Scientist: The target is an HTH crp-type domain-containing protein, possibly just one domain of it: MEKSMLLEIVGDSIENRVIDFLIEGVGIDYTKKDIADNSGISRPTLYKIFPKLVKQNIIKTTRTIGRVQLYSINTENEKVKALLKLEEFLIKKSFEEIEIKPRLKI

The starting nanobody, numbered sequentially, is: QVQLVQSGGGLVQAGGSLRLSCAASVRTFIFNIMGWYRQAPGKQRELVADISLLGTTNYADSGKGRFTISRDNAKNTVYLQMNRLKPEDTAVYYCHALGRGKHIIEAWGQGTQVTVSS

Structure prediction before any mutation:
């Protein structure tokens, strides 16, 4: 399975898989089921770490649909901002490498 | 599939102003980097400006001090305010966006002509 550029730098931990998925989906909110499924972890495993991520304000609540709570990455959190800056650097570097190898045609 | 839809552009006299807009087709996916490139006839495409999700701007020397890039993340839209336009600013302007999925997600707008008459 392809590992994200961010995970290669910060390490492939359970918490970091969740953060990496949510950073990929900035501007989208998810159920806990969606977060577990897309992070490649079990729901019981997610439930063990999720309260800490919410308490640290890394993950925020967004809305409730029926009885289901939705969550997203908290872009106001300073740790999240630092990760987003790292993500920006990695994306720019990767794009520059693609432009060198393949020629862009407009 | 994500598309970038541009608006603005046109013909303007030297010294005038134009504002370019570019909106992504989706509102729930926010690109990490949005910006503008331009290409004049017979020239290589060049960066004009870009802006990060957190608002950090980067300007090419050719438009520095005259051009202002901004974005509205809620609308997934980027803007380029171009002031004190010169004939050498005449080009097709392309919106560009970069994000991450499993791969680098790249999108280009359709292009809009900016013509600055002397």
């Amino acid at each position: 399975m392809e590992k994200s550029m961010l995970l290669e730098i910060v390490g492939d931990s359970i918490e970091n898989r969740v953060i990496d998925f949510l950073i990929e989906g900035v501007g989208i909110d998810y159920t806990k089921k969606d977060i577990a499924d897309n992070s490649g972890i079990s729901r019981p495993t997610l439930y063990k770490i999720f309260p800490k991520l919410v308490k640290q304000n890394i993950i925020k609540t967004t809305r409730t649909i029926g009885r289901v709570q939705l969550y997203s990455i908290n872009t106001e959190n300073e740790k999240v901002k630092a990760l987003l800056k790292l993500e920006e650097f990695l994306i720019k570097k990767s794009f520059e490498e693609i432009e060198i190898k393949p020629r862009l045609k407009i | 599939q994500v598309q970038l839809v541009q608006s603005g552009g046109g013909l303007v006299q030297a010294g005038g102003s134009l504002r370019l807009s570019c909106a992504a087709s989706v509102r729930t996916f926010i690109f990490n980097i949005m910006g503008w490139y331009r290409q004049a006839p017979g020239k290589q495409r060049e960066l004009v400006a870009d802006i990060s999700l957190l608002g950090t701007t980067n300007y090419a020397d050719s438009g520095k001090g005259r051009f202002t890039i901004s974005r509205d993340n809620a609308k997934n839209t980027v803007y380029l305010q171009m002031n004190r336009l010169k004939p050498e600013d005449t080009a097709v302007y392309y919106c560009h966006a970069l994000g991450r999925g499993k791969h680098i997600i790249e999108a280009w707008g359709q292009g809009t002509q900016v013509t600055v008459s002397s």

All structures and outcomes here are computed rather than measured, and real binding may differ.

Is the binder's Leu54→Lys variant a weaker or stronger partner for the target?

Colleague: Far weaker, the prediction says. Leu54 in CDR2 rests against the target's Lys81, Leu84 and Lys85, and with lysine there is no reliable docked arrangement. Adding positive charge between two lysines probably spoils a hydrophobic fit.

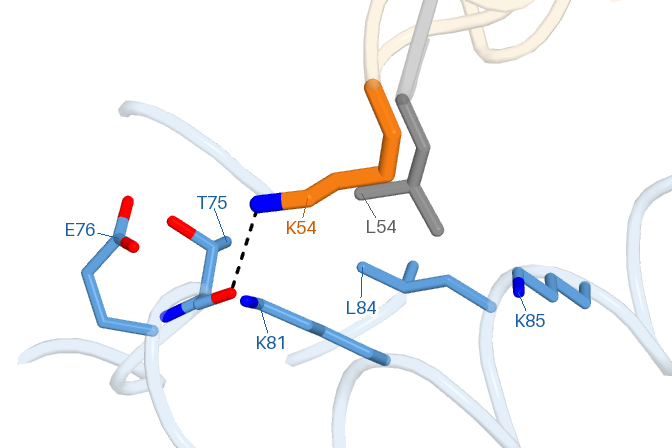
Leu54→Lys near the target's Lys81, Leu84 and Lys85, with the old side chain gray, the new one orange and target residues blue. Dashes in these pictures mark polar contacts in a single prediction; the text counts only contacts that most of the models share.

Scientist: Is binding lower or higher after Ile30→Phe and Leu53→Tyr?

Colleague: Predicted to be higher, so this becomes the baseline. In CDR1, Ile30 only grazes the target's loop, while Phe30 lies against its Gly27 and Ile28. In CDR2, Tyr53 extends leucine's contact with target Val26 to Gly27. The rings may cover this loop better, though neither can be credited alone.

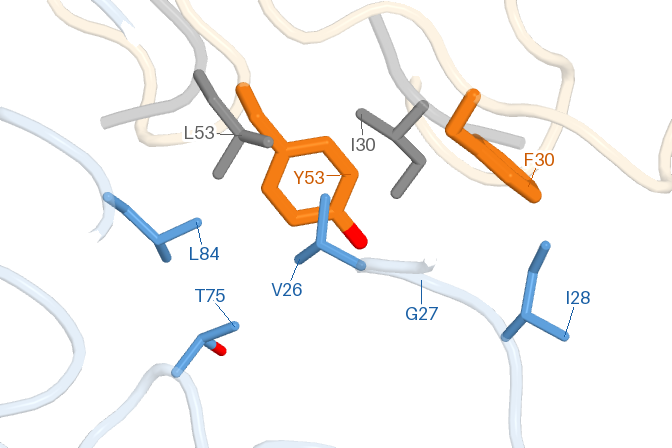
Ile30→Phe and Leu53→Tyr beside the target's Val26, Gly27 and Ile28.

Scientist: Would Gly101→Arg likely compromise the binder's hold?

Colleague: Unlikely; the modelled hold tightens greatly, and the change is kept. This CDR3 position only brushes the target's Glu24 before and after, so its own contacts don't explain the gain. Elsewhere, binder Ser52 gains a hydrogen bond to target Glu88. Attraction to the acidic surroundings or a stiffer loop may contribute.

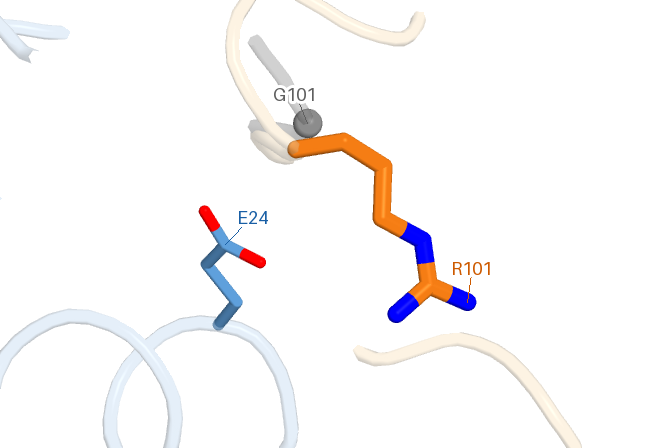
Gly101→Arg near the target's Glu24.

Scientist: Is the variant with Thr28→Arg, Phe30→Ile and Lys102→Gly better, worse or the same as the baseline?

Colleague: Better in the prediction, and all three carry forward. Where threonine hardly reaches, CDR1's Arg28 leans on the target's Ile28 and hydrogen-bonds to its Asp29 backbone, despite its nearby Arg63. The restored Ile30 meets target Gly27 and Ile28, whereas phenylalanine has by now moved to residues 24 to 26. Gly102's backbone bonds to target Glu24, which lysine only skims in the baseline. Their separate contributions are unknown.

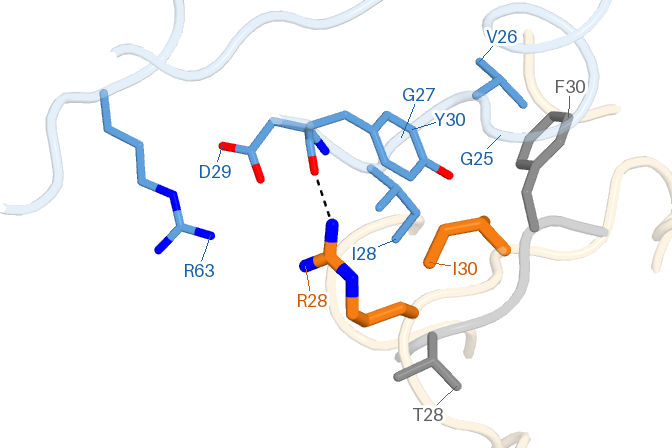
Phe30→Ile and Thr28→Arg by the target's Gly27, Ile28, Asp29 and Arg63.

Scientist: In which direction does Asp50→Ser shift affinity?

Colleague: Neither; predicted affinity is about unchanged, and the baseline stays. CDR2's Asp50 forms a salt bridge with the target's Lys92, and serine makes no lasting contact. The bridge seems dispensable, perhaps because water competes well for both charges.

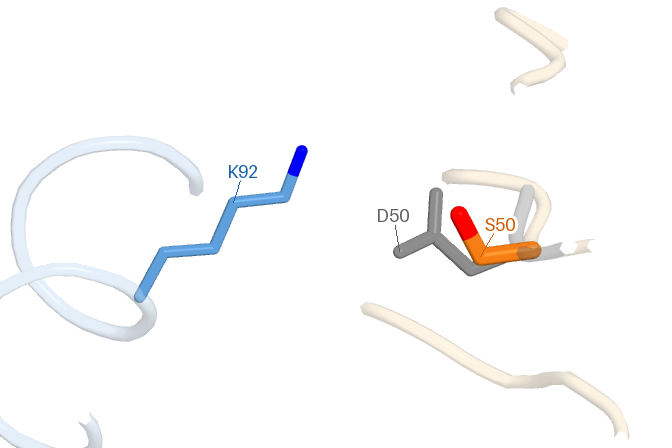
Asp50→Ser near the target's Lys92.

Scientist: How would you characterise the outcome of Asp50→Gly with Arg101→Ser?

Colleague: Severely impaired binding is expected. The bridge to target Lys92 goes, and Ser101 drifts toward the target's N-terminus as the binder shifts, breaking its CDR1 contacts with target Ile28 and Asp29. Since the bridge is dispensable, losing Arg101 is the likelier cause, although glycine could also loosen CDR2.

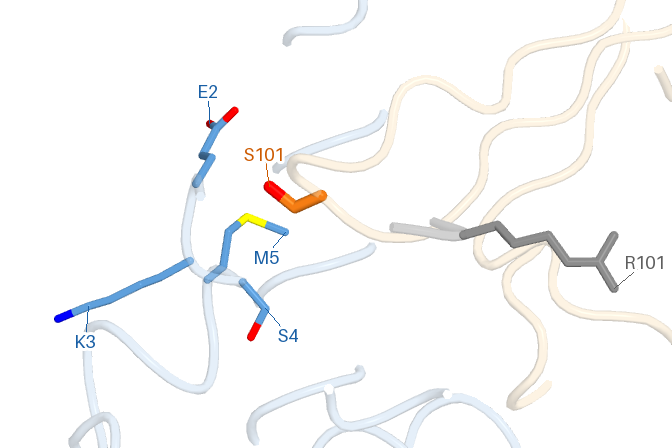
Arg101→Ser near the target's Glu2, Lys3, Ser4 and Met5, with the old binder laid onto the new pose.

Scientist: Do Ser52→Tyr and His96→Tyr make a weaker or stronger partner?

Colleague: Apparently neither, by prediction, so they are not kept. Tyr52 presses on the target's Glu88, which serine scarcely reaches, and CDR3's Tyr96 meets target Phe95 as histidine does. Binder Ile33 loses contact with Glu88 and Ile91, so gains and losses may cancel.

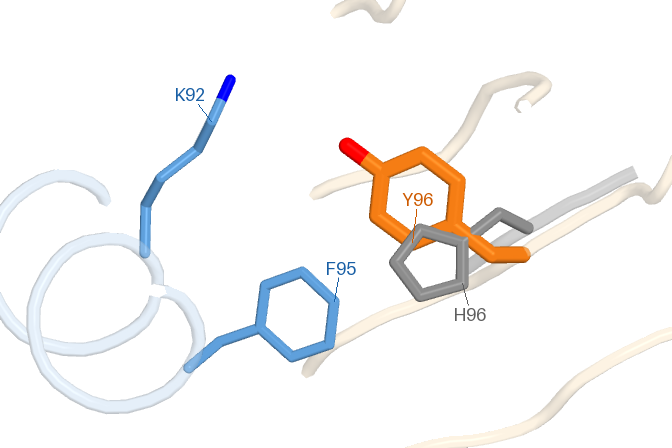
His96→Tyr beside the target's Lys92 and Phe95.

Scientist: Is binding lower or higher after Phe29→Leu?

Colleague: Lower, as modelled. Phe29 only grazes the target's Glu24 and Ile28, and leucine grazes just Ile28. These contacts explain little; the ring may instead support the shape of CDR1.

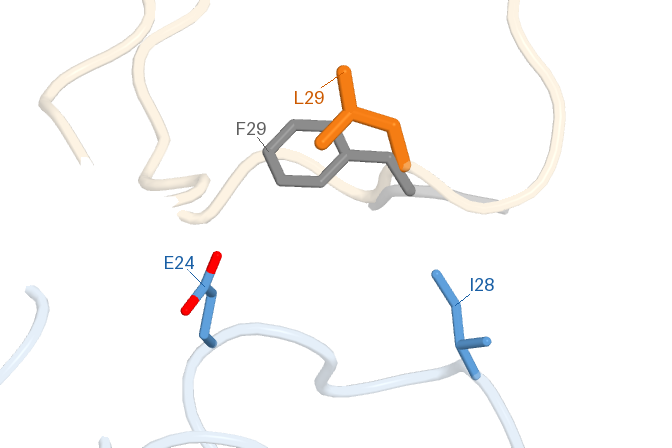
Phe29→Leu near the target's Glu24 and Ile28.

Scientist: Would Leu54→Ile, Gly99→Glu and Arg100→Thr compromise the hold?

Colleague: Yes, it is expected to weaken badly, and no dependable binding arrangement emerges. CDR3's Arg100 forms salt bridges with the target's Asp20, Glu24 and Glu87, which threonine cannot do. Gly99, lightly touching target Ile91, becomes an acid near that acidic cluster, and isoleucine reshapes the Leu54 contact. Any of these could hurt.

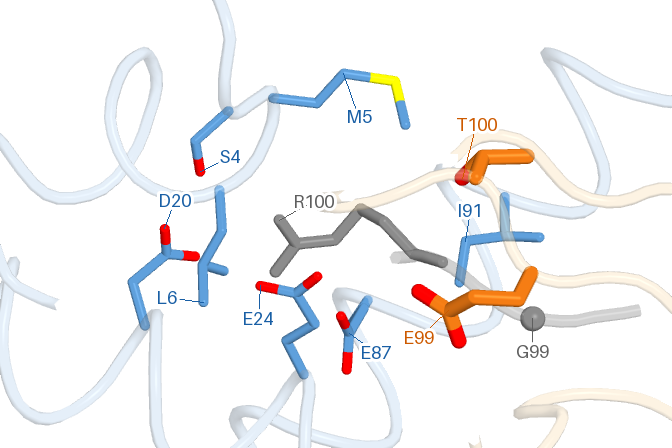
Arg100→Thr and Gly99→Glu near the target's Asp20, Glu24, Glu87 and Ile91.

Scientist: Is the variant with Ile33→Gln, Tyr53→Val and Asn58→Tyr better, worse or the same?

Colleague: Much worse, computationally. In CDR1, Gln33 adds a hydrogen bond to the target's Glu88 but gives up isoleucine's contact with Ile91. Val53 keeps target Val26 but loses Gly27, and Tyr58 in CDR2 loses asparagine's faint touch on Lys92. The new bond probably cannot repay the lost nonpolar contact.

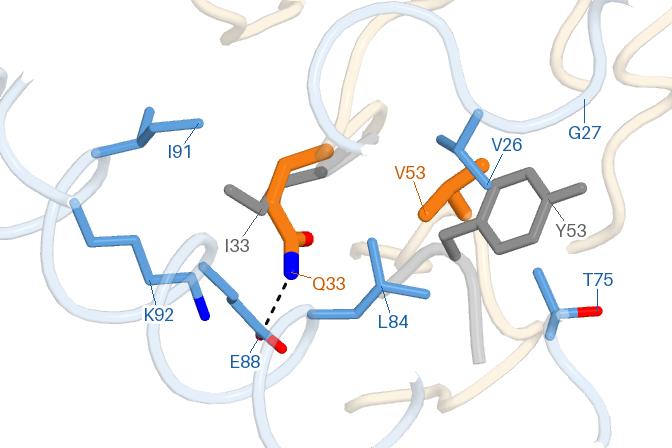
Ile33→Gln and Tyr53→Val by the target's Val26, Gly27, Glu88 and Ile91.

Scientist: Which way does Glu106→Asp shift affinity?

Colleague: Neither way appreciably, in the prediction, so glutamate stays. Both acids at this CDR3 position touch the target's Phe95. The shorter one avoids the like charge of target Glu99, suggesting that this repulsion costs little.

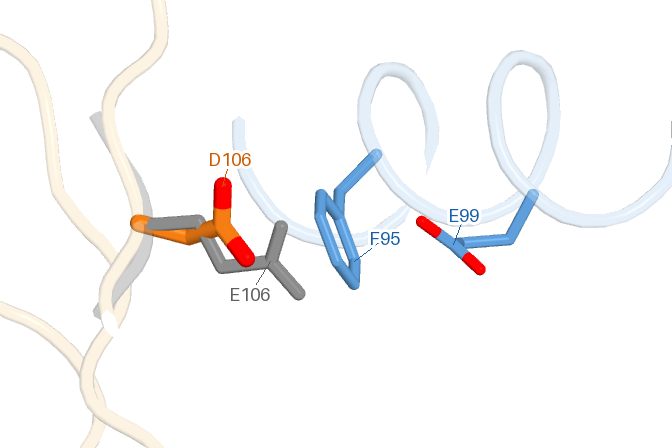
Glu106→Asp near the target's Phe95 and Glu99.

Scientist: What is the outcome of Arg28→Thr, Asn32→Lys and Ile104→Leu?

Colleague: Essentially unchanged predicted binding, and the baseline stands. CDR1's Lys32 keeps asparagine's contact with the target's Ile91, adding a salt bridge to Glu87 and hydrogen bonds to the Ile23 and Glu24 backbone. But Thr28 loses arginine's grip on the target loop, and CDR3's Leu104 sits loosely where isoleucine fits against target Met5, Ile91 and Ser94. These effects may offset each other.

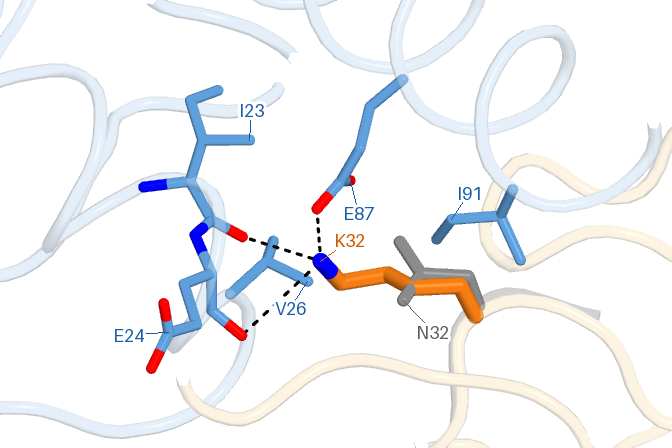
Asn32→Lys among the target's Ile23, Glu24, Val26, Glu87 and Ile91.

Scientist: Do Leu98→Tyr, Arg100→Ser and Arg101→Leu give a weaker or stronger partner?

Colleague: Much weaker, it appears from the prediction. CDR3's Tyr98 keeps leucine's contacts with the target's Ile91 and Phe95 and adds Lys92, while Leu101 settles against Glu24. However, Ser100 forms no salt bridges, and the binder shifts. Removing both arginines beside an acidic patch plausibly outweighs the added contact.

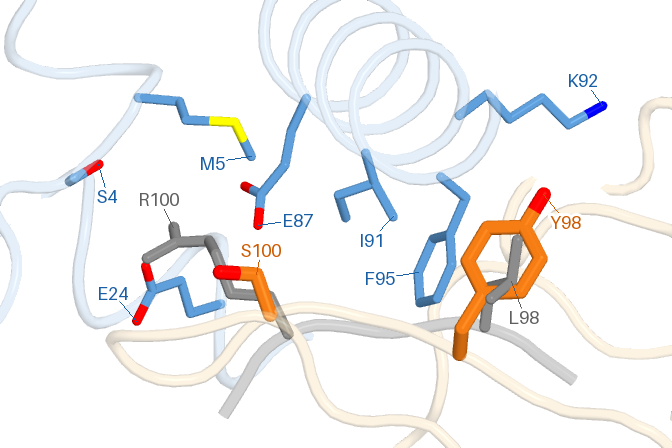
Arg100→Ser and Leu98→Tyr near the target's Glu24, Glu87, Ile91 and Phe95.

Scientist: Is binding lower or higher after Phe29→Asp, Ser52→Tyr and Gly99→Ile?

Colleague: Far lower, as computed. Tyr52 again meets the target's Glu88, but Asp29 and Ile99 lose their predecessors' light contacts, and binder Arg28 leaves the target loop. Since Tyr52 is tolerated in another variant, the other changes are more suspect, perhaps distorting CDR1 and CDR3.

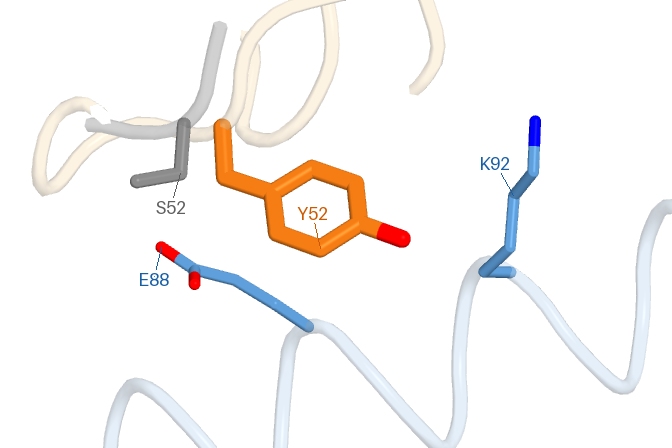
Ser52→Tyr beside the target's Glu88 and Lys92.

Scientist: Would Leu54→Ser with Gly102→Ser compromise the hold?

Colleague: Yes, a large loss is predicted. Ser54 trades leucine's fit against the target's Lys81, Leu84 and Lys85 for a hydrogen bond to Glu88. Ser102 loses glycine's backbone bond to target Glu24. New hydrogen bonds appear elsewhere, but seemingly cannot make up for these losses.

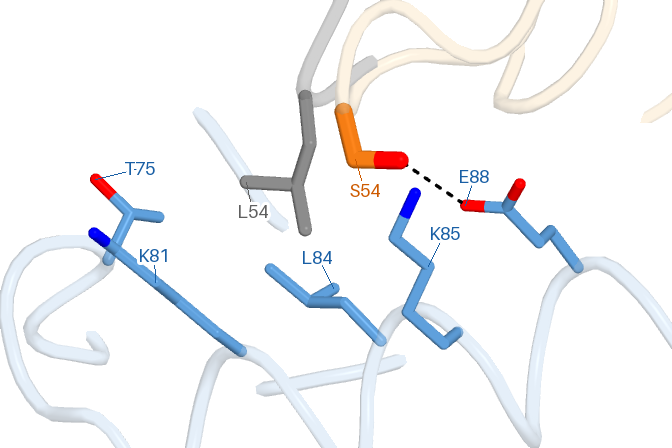
Leu54→Ser near the target's Lys81, Leu84, Lys85 and Glu88.

Scientist: Is the variant with Arg28→Pro, Asp50→Ser and Leu54→Phe better, worse or the same?

Colleague: Far worse, by prediction. Pro28 still touches the target's Ile28 but loses the bond to Asp29, and Phe54 meets target Lys81 and Leu84 but not Lys85. Ser50 drops the bridge to target Lys92, which is tolerated alone, so proline's rigidity or phenylalanine's bulk is the likelier problem.

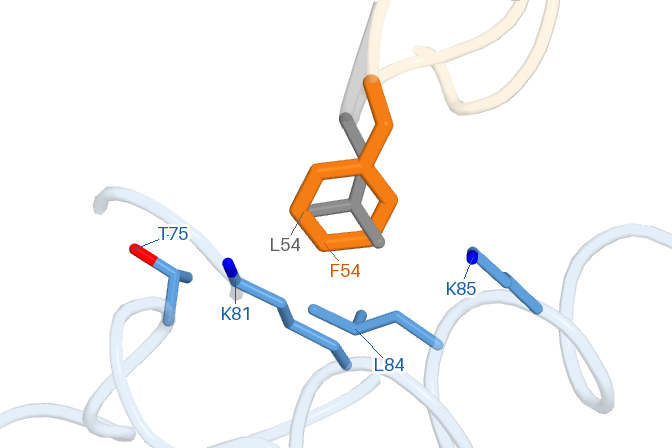
Leu54→Phe by the target's Lys81, Leu84 and Lys85.

Scientist: Which design is best overall?

Colleague: The one carrying Thr28→Arg, Leu53→Tyr, Gly101→Arg and Lys102→Gly, predicted to bind far better than the start, with a confidently modelled interface: QVQLVQSGGGLVQAGGSLRLSCAASVRRFIFNIMGWYRQAPGKQRELVADISYLGTTNYADSGKGRFTISRDNAKNTVYLQMNRLKPEDTAVYYCHALGRRGHIIEAWGQGTQVTVSS

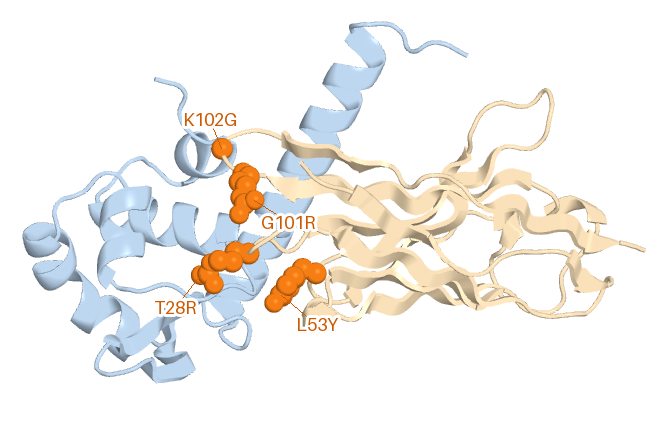
The final complex, with the target pale blue, the binder pale orange and side chains that differ from the start as orange spheres.

Scientist: What does this target want from a binder?

Colleague: The predictions favor Arg100 facing the target's Asp20, Glu24 and Glu87, with Arg101 beside it and Gly102 offering its backbone to Glu24. They favor Leu54 against target Lys81, Leu84 and Lys85, and nonpolar side chains at binder positions 33, 98 and 104 around target Ile91. The target's loop from Val26 to Asp29 suits the binder's Tyr53, Ile30 and Arg28, with Phe29 possibly supporting CDR1. Binder positions 50, 52, 96 and 106 look more tolerant.

They argue against lysine at 54, a smaller residue at 29, removing the CDR3 arginines, and trading nonpolar contact for hydrogen bonds. Every variant replacing Leu54 or Gly99 fares poorly, though most of that evidence comes from combined changes.